# Designing a minibinder for a VRR-NUC domain protein

The target is a VRR-NUC domain protein from unclassified Caudoviricetes.

Target sequence: MKLDKDRKYKVYGDLSKRGKCISEDAVHIGFVAWVRHHHYNEASLLLHPKNEGKRTHQQVAMDKKMGSITKGASDIIIPGNPAFVCELKRDDHTKSHWQPNQEEYLNIAADKGCFSCVAFGLDAAKEAFMDWINTTN

Starting binder sequence: SNLTPAEERARRRSYLLRLAQILTLIADDHLGGEDSEEILSTLRKINDAAFDADLEEFKKQAHKLIRLLNPEHAAKAQAAYDEVLGEYAQ

A model of the two together, with the target as the first chain:
């Protein structure tokens, strides 16, 4: 998967990793399970786009300028100050690809002050989440 | 035993979420990067039941998952299920 040289979002994962790995849906399920188990409060605000698209919880920091339901909206959005915005991909990035507008969405989110990232694999997603938690102190 | 209903629900959720994470990892290993809509759908239901602290729905979906897994991963899932729910029941 090719990443924009001028990207404004953060990148998590090992881009040299190759081989058999879990699917993007499996990464998504595993990440949500992990957040629910270890970080219940953040999990209570987490949006689950795979079901009906983006769901809003009247969040304090997340606002409508993110385009609550737009093409390319990230797989994981957690309201906060800053908001966590994460696109989940497979461990082996060569087995994943951008869907339309996903990369642009992450760049715009970063410009608006969100913690904006792409994570290649479950461990990468956990690392991104923990970095976000620590960003607020 | 002296837990309020809210405290008991939180305790139940904690055990179920831990088990849900373990079952998810076992199922992911079984899949090996392949998709199975039935397994992934069942995992979503397991994780939702755990988050809702719904023990009966959790058990139902966990047993369904075990039936969908190959023998090696089914045995690991059953062992994890018995261990974690055994601890919860103590």
């Amino acid at each position: 998967m090719k990443l924009d040289k001028d990207r404004k979002y953060k990148v998590y994962g090992d881009l040299s990793k190759r081989g058999k790995c879990i699917s993007e849906d499996a990464v998504h399920i595993g990440f949500v399970a992990w957040v629910r188990h270890h970080h219940y409060n953040e999990a209570s605000l987490l949006l689950h786009p795979k079901n009906e698209g983006k769901r809003t919880h009247q969040q304090v920091a997340m606002d409508k300028k993110m385009g609550s339901i737009t093409k390319g909206a990230s797989d994981i959005i957690i309201p906060g100050n800053p908001a966590f915005v994460c696109e989940l991909k497979r461990d082996d990035h060569t087995k994943s690809h951008w869907q339309p507008n996903q990369e642009e969405y992450l760049n715009i989110a970063a410009d608006k002050g969100c913690f904006s990232c792409v994570a290649f694999g479950l461990d990468a997603a956990k690392e991104a989440f923990m970095d976000w938690i620590n960003t607020t102190n | 035993s002296n837990l309020t209903p809210a405290e008991e629900r939180a305790r139940r959720r904690s055990y179920l979420l831990r088990l849900a994470q373990i079952l998810t990892l076992i199922a992911d290993d079984h899949l090996g990067g392949e998709d199975s809509e039935e397994i992934l759908s069942t995992l979503r239901k397991i994780n939702d039941a755990a988050f809702d602290a719904d023990l009966e729905e959790f058990k139902k979906q966990a047993h369904k998952l075990i039936r969908l897994l190959n023998p090696e991963h089914a045995a690991k899932a059953q062992a994890a299920y018995d261990e974690v729910l055994g601890e919860y029941a103590q």

All structures here are computed, so every effect on binding is a prediction and not a measurement.

## The binder's two contact helices

Trial 1 is p.Gly32Glu/p.Arg44Asp. Gly32, in binder helix 1, grazes target Lys20. Arg44, in binder helix 2, forms a salt bridge with target Asp25, rests on Ile29 and lies near the like-charged Lys50. The predicted verdict on binding is strongly unfavorable. The variant has no reliable pose. Facing target Asp25 with another negative charge is a plausible cause, but this trial cannot separate the edits.

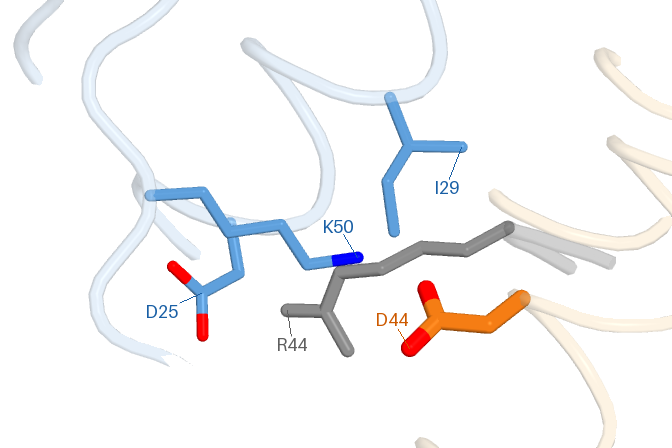
The p.Arg44Asp edit beside target Asp25, Ile29 and Lys50, with the old side chain gray, the new one orange and target residues blue. In every panel, a dashed line is a polar contact in that particular model; the text follows the consensus of the predictions, so the two can differ.

Trial 2, p.Leu17Phe, changes a helix 1 leucine that lies against target Arg36 and His37. This binder is predicted to bind much more weakly than the best design so far. It settles into no dependable position. Both side chains are hydrophobic, so the likely problem is shape: a broad, rigid ring may not fit where leucine does.

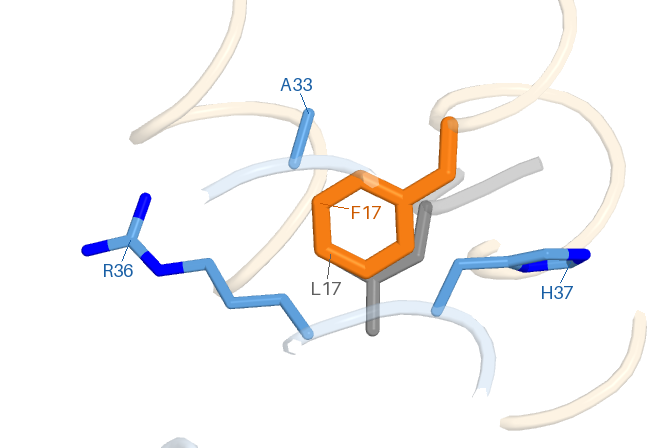
The p.Leu17Phe edit with target Ala33, Arg36 and His37.

Trial 3 is p.Arg18His/p.Asp28Lys, both in helix 1. Binder Arg18 leans on target His37, and binder Asp28 on target Ile22. Computationally, the variant binds less well than the best design so far. Its placement is uncertain, leaving no contacts to interpret. Histidine has less reach than arginine and lysine reverses the charge at position 28, and either could be responsible.

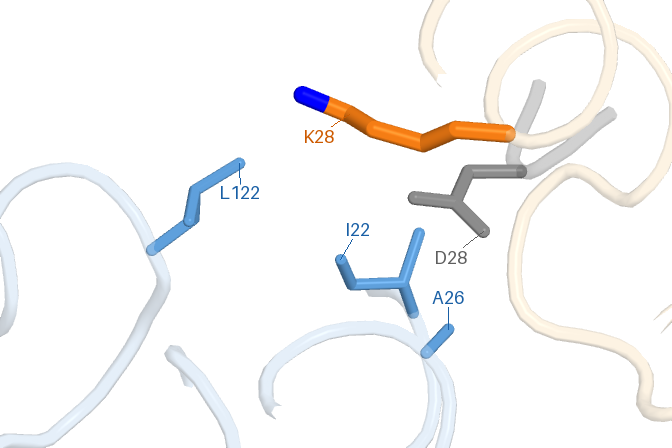
The p.Asp28Lys edit with target Ile22, Ala26 and Leu122.

Trial 4 is p.Gln21Glu, at another helix 1 residue in contact with target His37. The edit leaves predicted binding about where it was. Glu21 touches target Trp34 and makes hydrogen bonds to His37 and His38. Their benefit may be offset by the cost of drawing a charged group out of water. The edit is not kept.

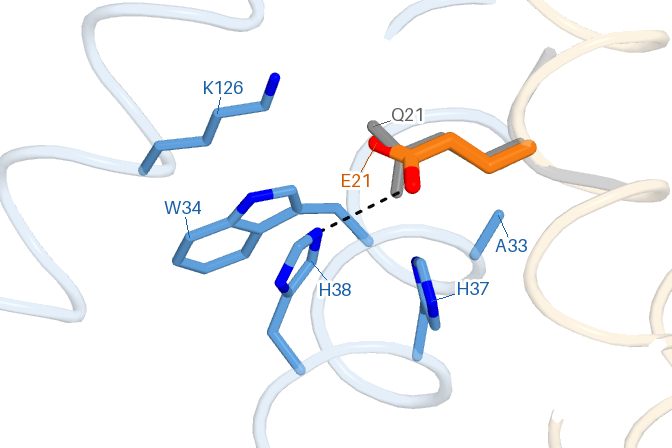
The p.Gln21Glu edit with target Ala33, Trp34, His37, His38 and Lys126.

Trial 5, p.Gly32Trp, puts the largest side chain where the binder's glycine only brushes target Lys20. Predicted binding stays essentially put. Trp32 lies against Lys20, but covering a flexible, charged loop residue probably buys little. The starting sequence remains the best design so far.

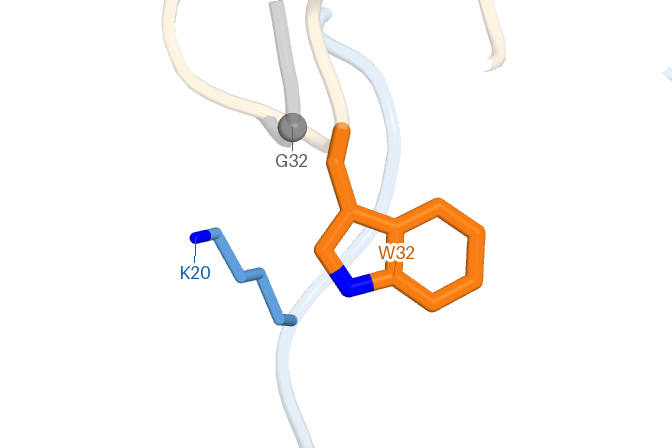
The p.Gly32Trp edit beside target Lys20.

## Around target Asp25 and Arg36

Trial 6 makes p.Arg44Asp alone, replacing the binder arginine that pairs with target Asp25 and lies across Ile29. The computed verdict is strongly unfavorable. Again there is no trustworthy pose. Aspartate probably repels Asp25 and is too short to cover Ile29, and any attraction to target Lys50 does not compensate. This edit is enough to account for trial 1, so the effect of Glu32 remains unknown.

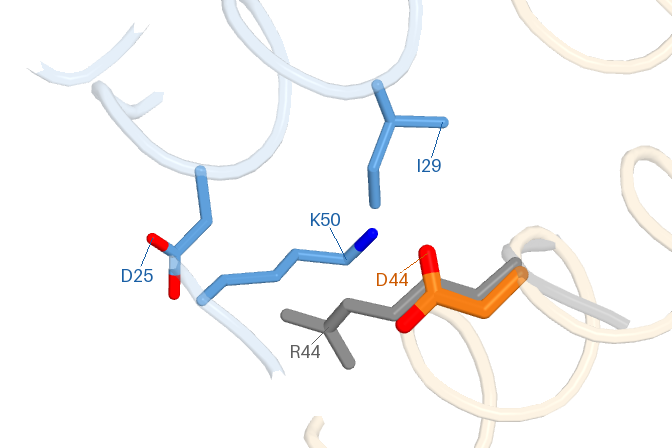
The p.Arg44Asp variant laid onto the earlier design's pose, with target Asp25, Ile29 and Lys50.

Trial 7, p.Phe51Ala, trims a helix 2 ring that sits against target Arg36, Tyr40 and Ala43. This binder is expected to bind far more weakly than the best design so far. No convincing complex emerges. A methyl group cannot cover the same surface, which suggests that the ring is an anchor for the interface.

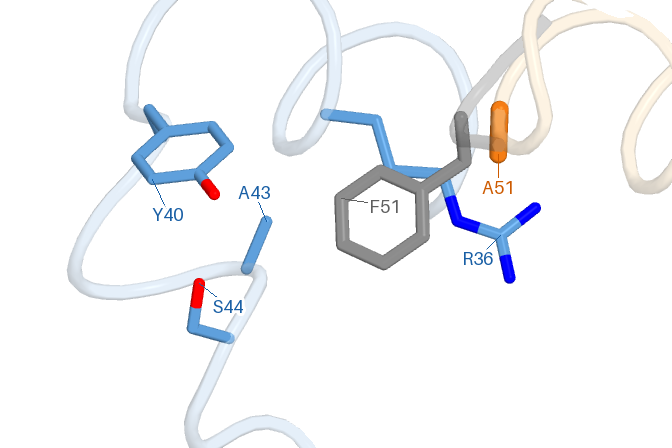
The p.Phe51Ala edit with target Arg36, Tyr40, Ala43 and Ser44.

Trial 8, p.Leu17His, returns to the binder leucine next to target Arg36 and His37. In the model, the variant compares very poorly with the best design so far. It cannot be placed with confidence. Histidine differs from phenylalanine in polarity, yet fares similarly, so the flat ring they share may be what this site rejects.

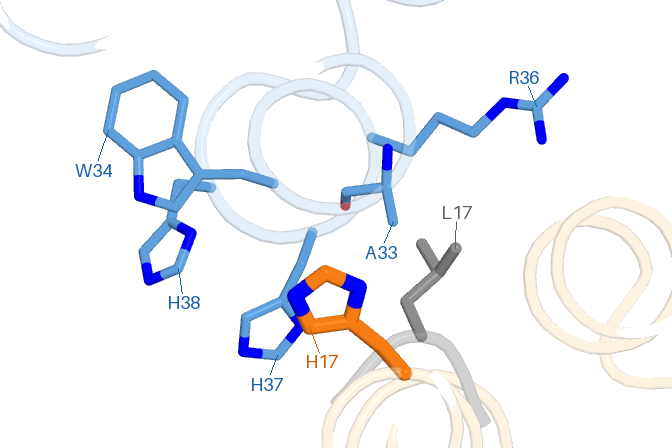
The p.Leu17His edit with target Ala33, Trp34, Arg36, His37 and His38.

## The target's Lys20 to Ile22 loop

Trial 9 is p.Gly32Ile, at the binder glycine that skims target Lys20. The edit helps predicted binding greatly, and the variant becomes the best design so far. Ile32 packs against target Ile22, while the hydrogen bond from binder Asp35 to target Ser23 disappears. A compact, branched side chain seems to find a hydrophobic partner that tryptophan missed. Replacing glycine may also steady the helix, although the tryptophan result suggests that this alone is not enough. Ile32 is carried forward.

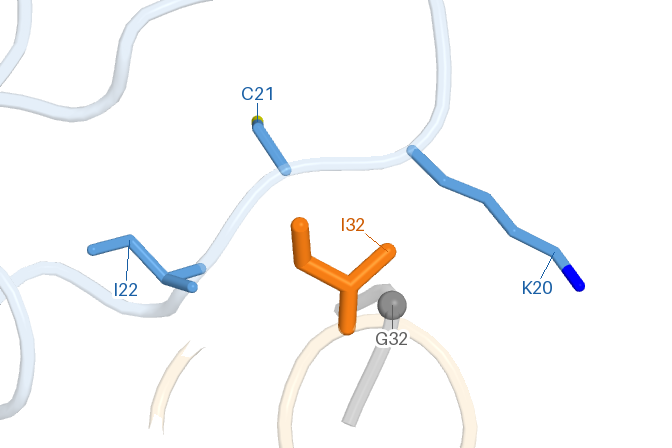
The p.Gly32Ile edit with target Lys20, Cys21 and Ile22.

## Along the target helix from Asp25 to Tyr40

Trial 10 is p.Leu17Asn/p.Phe51Asn. Binder Leu17 contacts target Arg36 and His37, and binder Phe51 covers target Arg36, Tyr40 and Ala43. Predicted binding drops sharply. Binder Asn17 keeps leucine's partners, but binder Asn51 reaches only Arg36. Losing the ring's hold on Tyr40 and Ala43 is a likely cause, in line with trial 7, though the edit at position 17 may contribute.

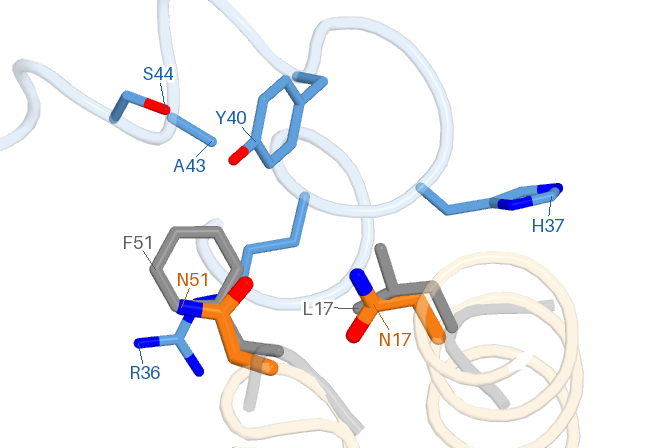
The p.Leu17Asn/p.Phe51Asn edits with target Arg36, His37, Tyr40, Ala43 and Ser44.

Trial 11, p.Asp48Trp, replaces a helix 2 aspartate that forms a salt bridge with target Arg36. The modelled verdict is unfavorable. Trp48 hardly meets Arg36, and binder Phe51 slips off target Ala43, although binder Thr24 gains contact with target Ile29. Tryptophan can stack on arginine, but here it appears to give up a charge pair for little in return.

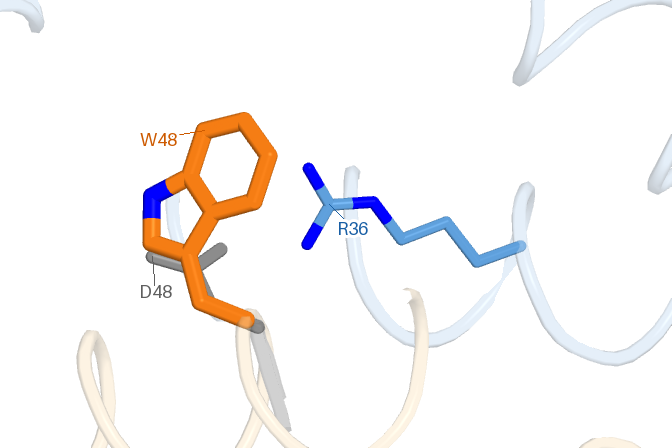
The p.Asp48Trp edit beside target Arg36.

Trial 12 is p.Leu17Ile/p.Asn47Glu. Binder Leu17 rests on target Arg36 and His37, while Asn47, in binder helix 2, touches target Ala33 and shares a backbone hydrogen bond with Arg36. This binder is predicted to bind much more weakly than the best design so far. Its pose is unresolved. Isoleucine branches nearer the backbone than leucine, and glutamate brings length and charge to a close contact, so either might fit badly.

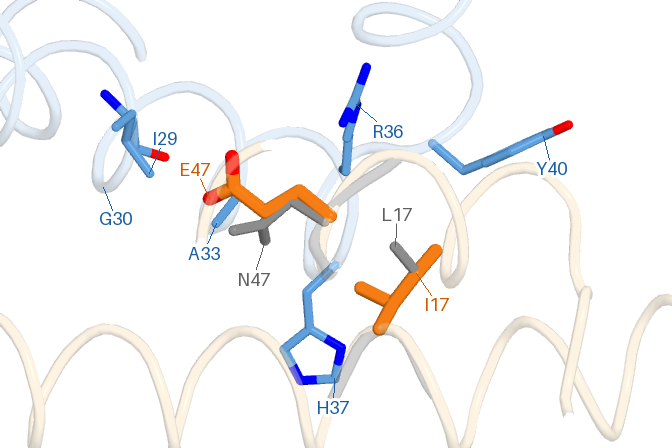
The p.Leu17Ile/p.Asn47Glu variant laid onto the earlier design's pose, with target Ile29, Gly30, Ala33, Arg36, His37 and Tyr40.

Trial 13 is p.Ser14Pro/p.Leu40Phe. Ser14, in binder helix 1, lightly touches target His37, and Leu40, in helix 2, sits on target Ala26 and Ile29. Computationally, the variant binds far less well than the best design so far. Pro14 still grazes His37, Phe40 adds target Asp25 to leucine's partners, and binder Thr24 meets target Ile29. These contacts do not explain the drop. Proline may distort the helix, or the ring may crowd Asp25.

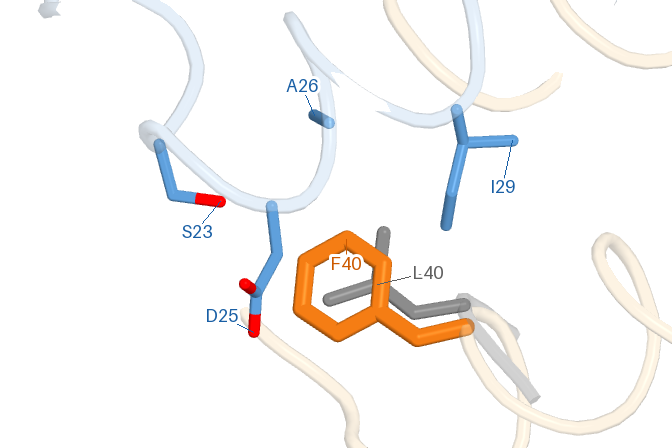
The p.Leu40Phe edit with target Ser23, Asp25, Ala26 and Ile29.

## The Ile22 patch and the rest of the helical face

Trial 14 is p.Asp28Leu/p.Asn47Ser. Binder Asp28 lies against target Ile22, and binder Asn47 touches target Ala33 and has its backbone hydrogen bond with Arg36. The pair helps predicted binding, and both edits are carried forward with Ile32 as the best design so far.

Leu28 contacts target Ile22 and Ala26. Ser47 gives up Ala33, but keeps the backbone bond and adds a further hydrogen bond to Arg36. Binder Thr24 now meets target Ile29 and Ala33, and binder Leu43 meets Ile29, while Ile32 draws away from Ile22. Leucine probably suits the nonpolar patch better than aspartate, and the smaller serine may let the helices settle closer. Neither edit can be credited alone.

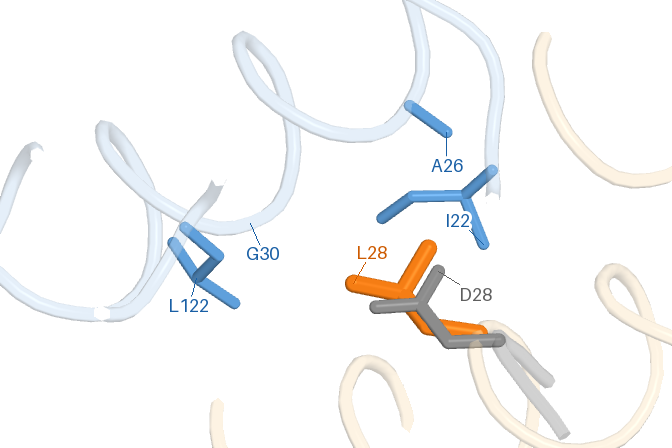
The p.Asp28Leu edit with target Ile22, Ala26, Gly30 and Leu122.

Trial 15 is p.Leu28Trp/p.Ile32Phe. Binder Leu28 covers target Ile22 and Ala26, and binder Ile32 now only skims target Lys20 and Ile22. Predicted binding goes down steeply. Trp28 extends to target Gly30 and Leu122, and Phe32 lies on Lys20 and forms a backbone hydrogen bond with it. However, binder Thr24 and Leu43 lose target Ile29, and Thr24 also loses Ala33. The added bulk may prop the binder away from the middle of the interface.

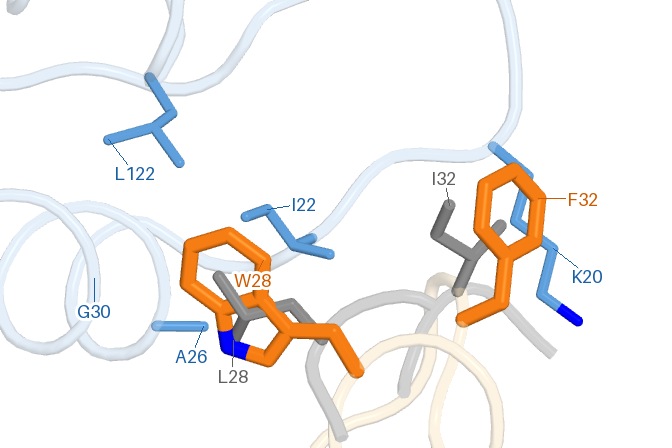
The p.Leu28Trp/p.Ile32Phe edits with target Lys20, Ile22, Ala26, Gly30 and Leu122.

Trial 16 is p.Leu17Ser/p.Glu37Ala. Binder Leu17 now touches target Arg36, His37 and Tyr40, while Glu37, in binder helix 2, sits near the like-charged target Asp25. The computed verdict on binding is roughly neutral, and the edits are not kept. Ser17 contacts only His37, and Ala37 has no lasting contact with the target. Relief of repulsion may balance the lost packing, or both effects may be small. Either way, leucine is not indispensable at position 17 in this setting.

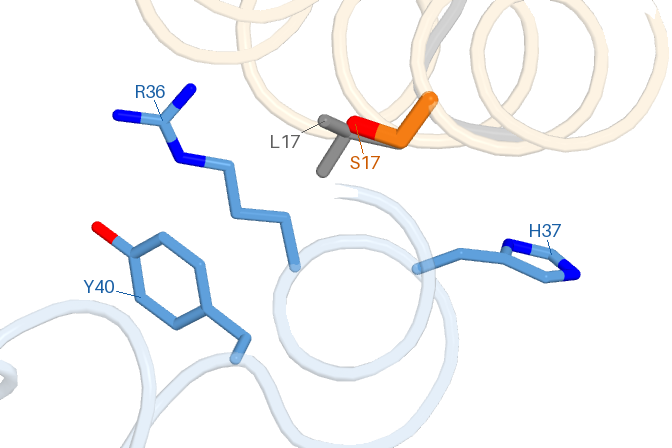
The p.Leu17Ser edit with target Arg36, His37 and Tyr40.

## What the target wants from a binder

The best design overall comes from trial 14 and carries p.Asp28Leu/p.Gly32Ile/p.Asn47Ser. It has a confidently modelled interface and is predicted to bind far better than the starting design.

Final binder sequence: SNLTPAEERARRRSYLLRLAQILTLIALDHLIGEDSEEILSTLRKISDAAFDADLEEFKKQAHKLIRLLNPEHAAKAQAAYDEVLGEYAQ

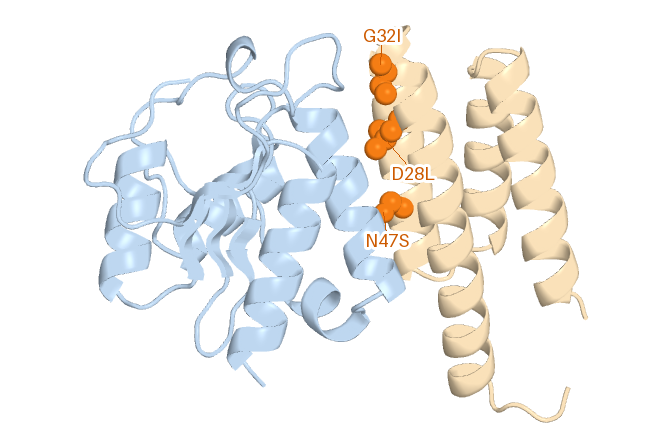
The whole final complex, with the target pale blue, the binder pale orange and the side chains that differ from the start as orange spheres.

On binder helix 2, the predictions favor a long, positive side chain at position 44 for target Asp25 and Ile29, a negative one at 48 for Arg36, and an aromatic ring at 51 over Arg36, Tyr40 and Ala43. A small hydrogen-bonding residue suits position 47, although serine was tested only alongside Leu28. Binder Leu40 and Leu43, with Thr24 from helix 1, complete the cover of target Ile29.

On helix 1, the predictions favor medium-sized aliphatic side chains at 28 and 32, near target Ile22. Binder Leu17, Arg18 and Gln21 gather around target His37, with Arg13 on Tyr40. Position 21 accepts glutamate, and position 17 accepts serine, at least together with Ala37.

The changes to avoid, by these predictions, are rings at 17, an acid at 44, tryptophan at 48, a small side chain at 51, and large aromatics at 28 and 32 together. Proline at 14 combined with phenylalanine at 40 is also disfavored. Extra local contacts appear worthwhile only when both binder helices stay seated against the target.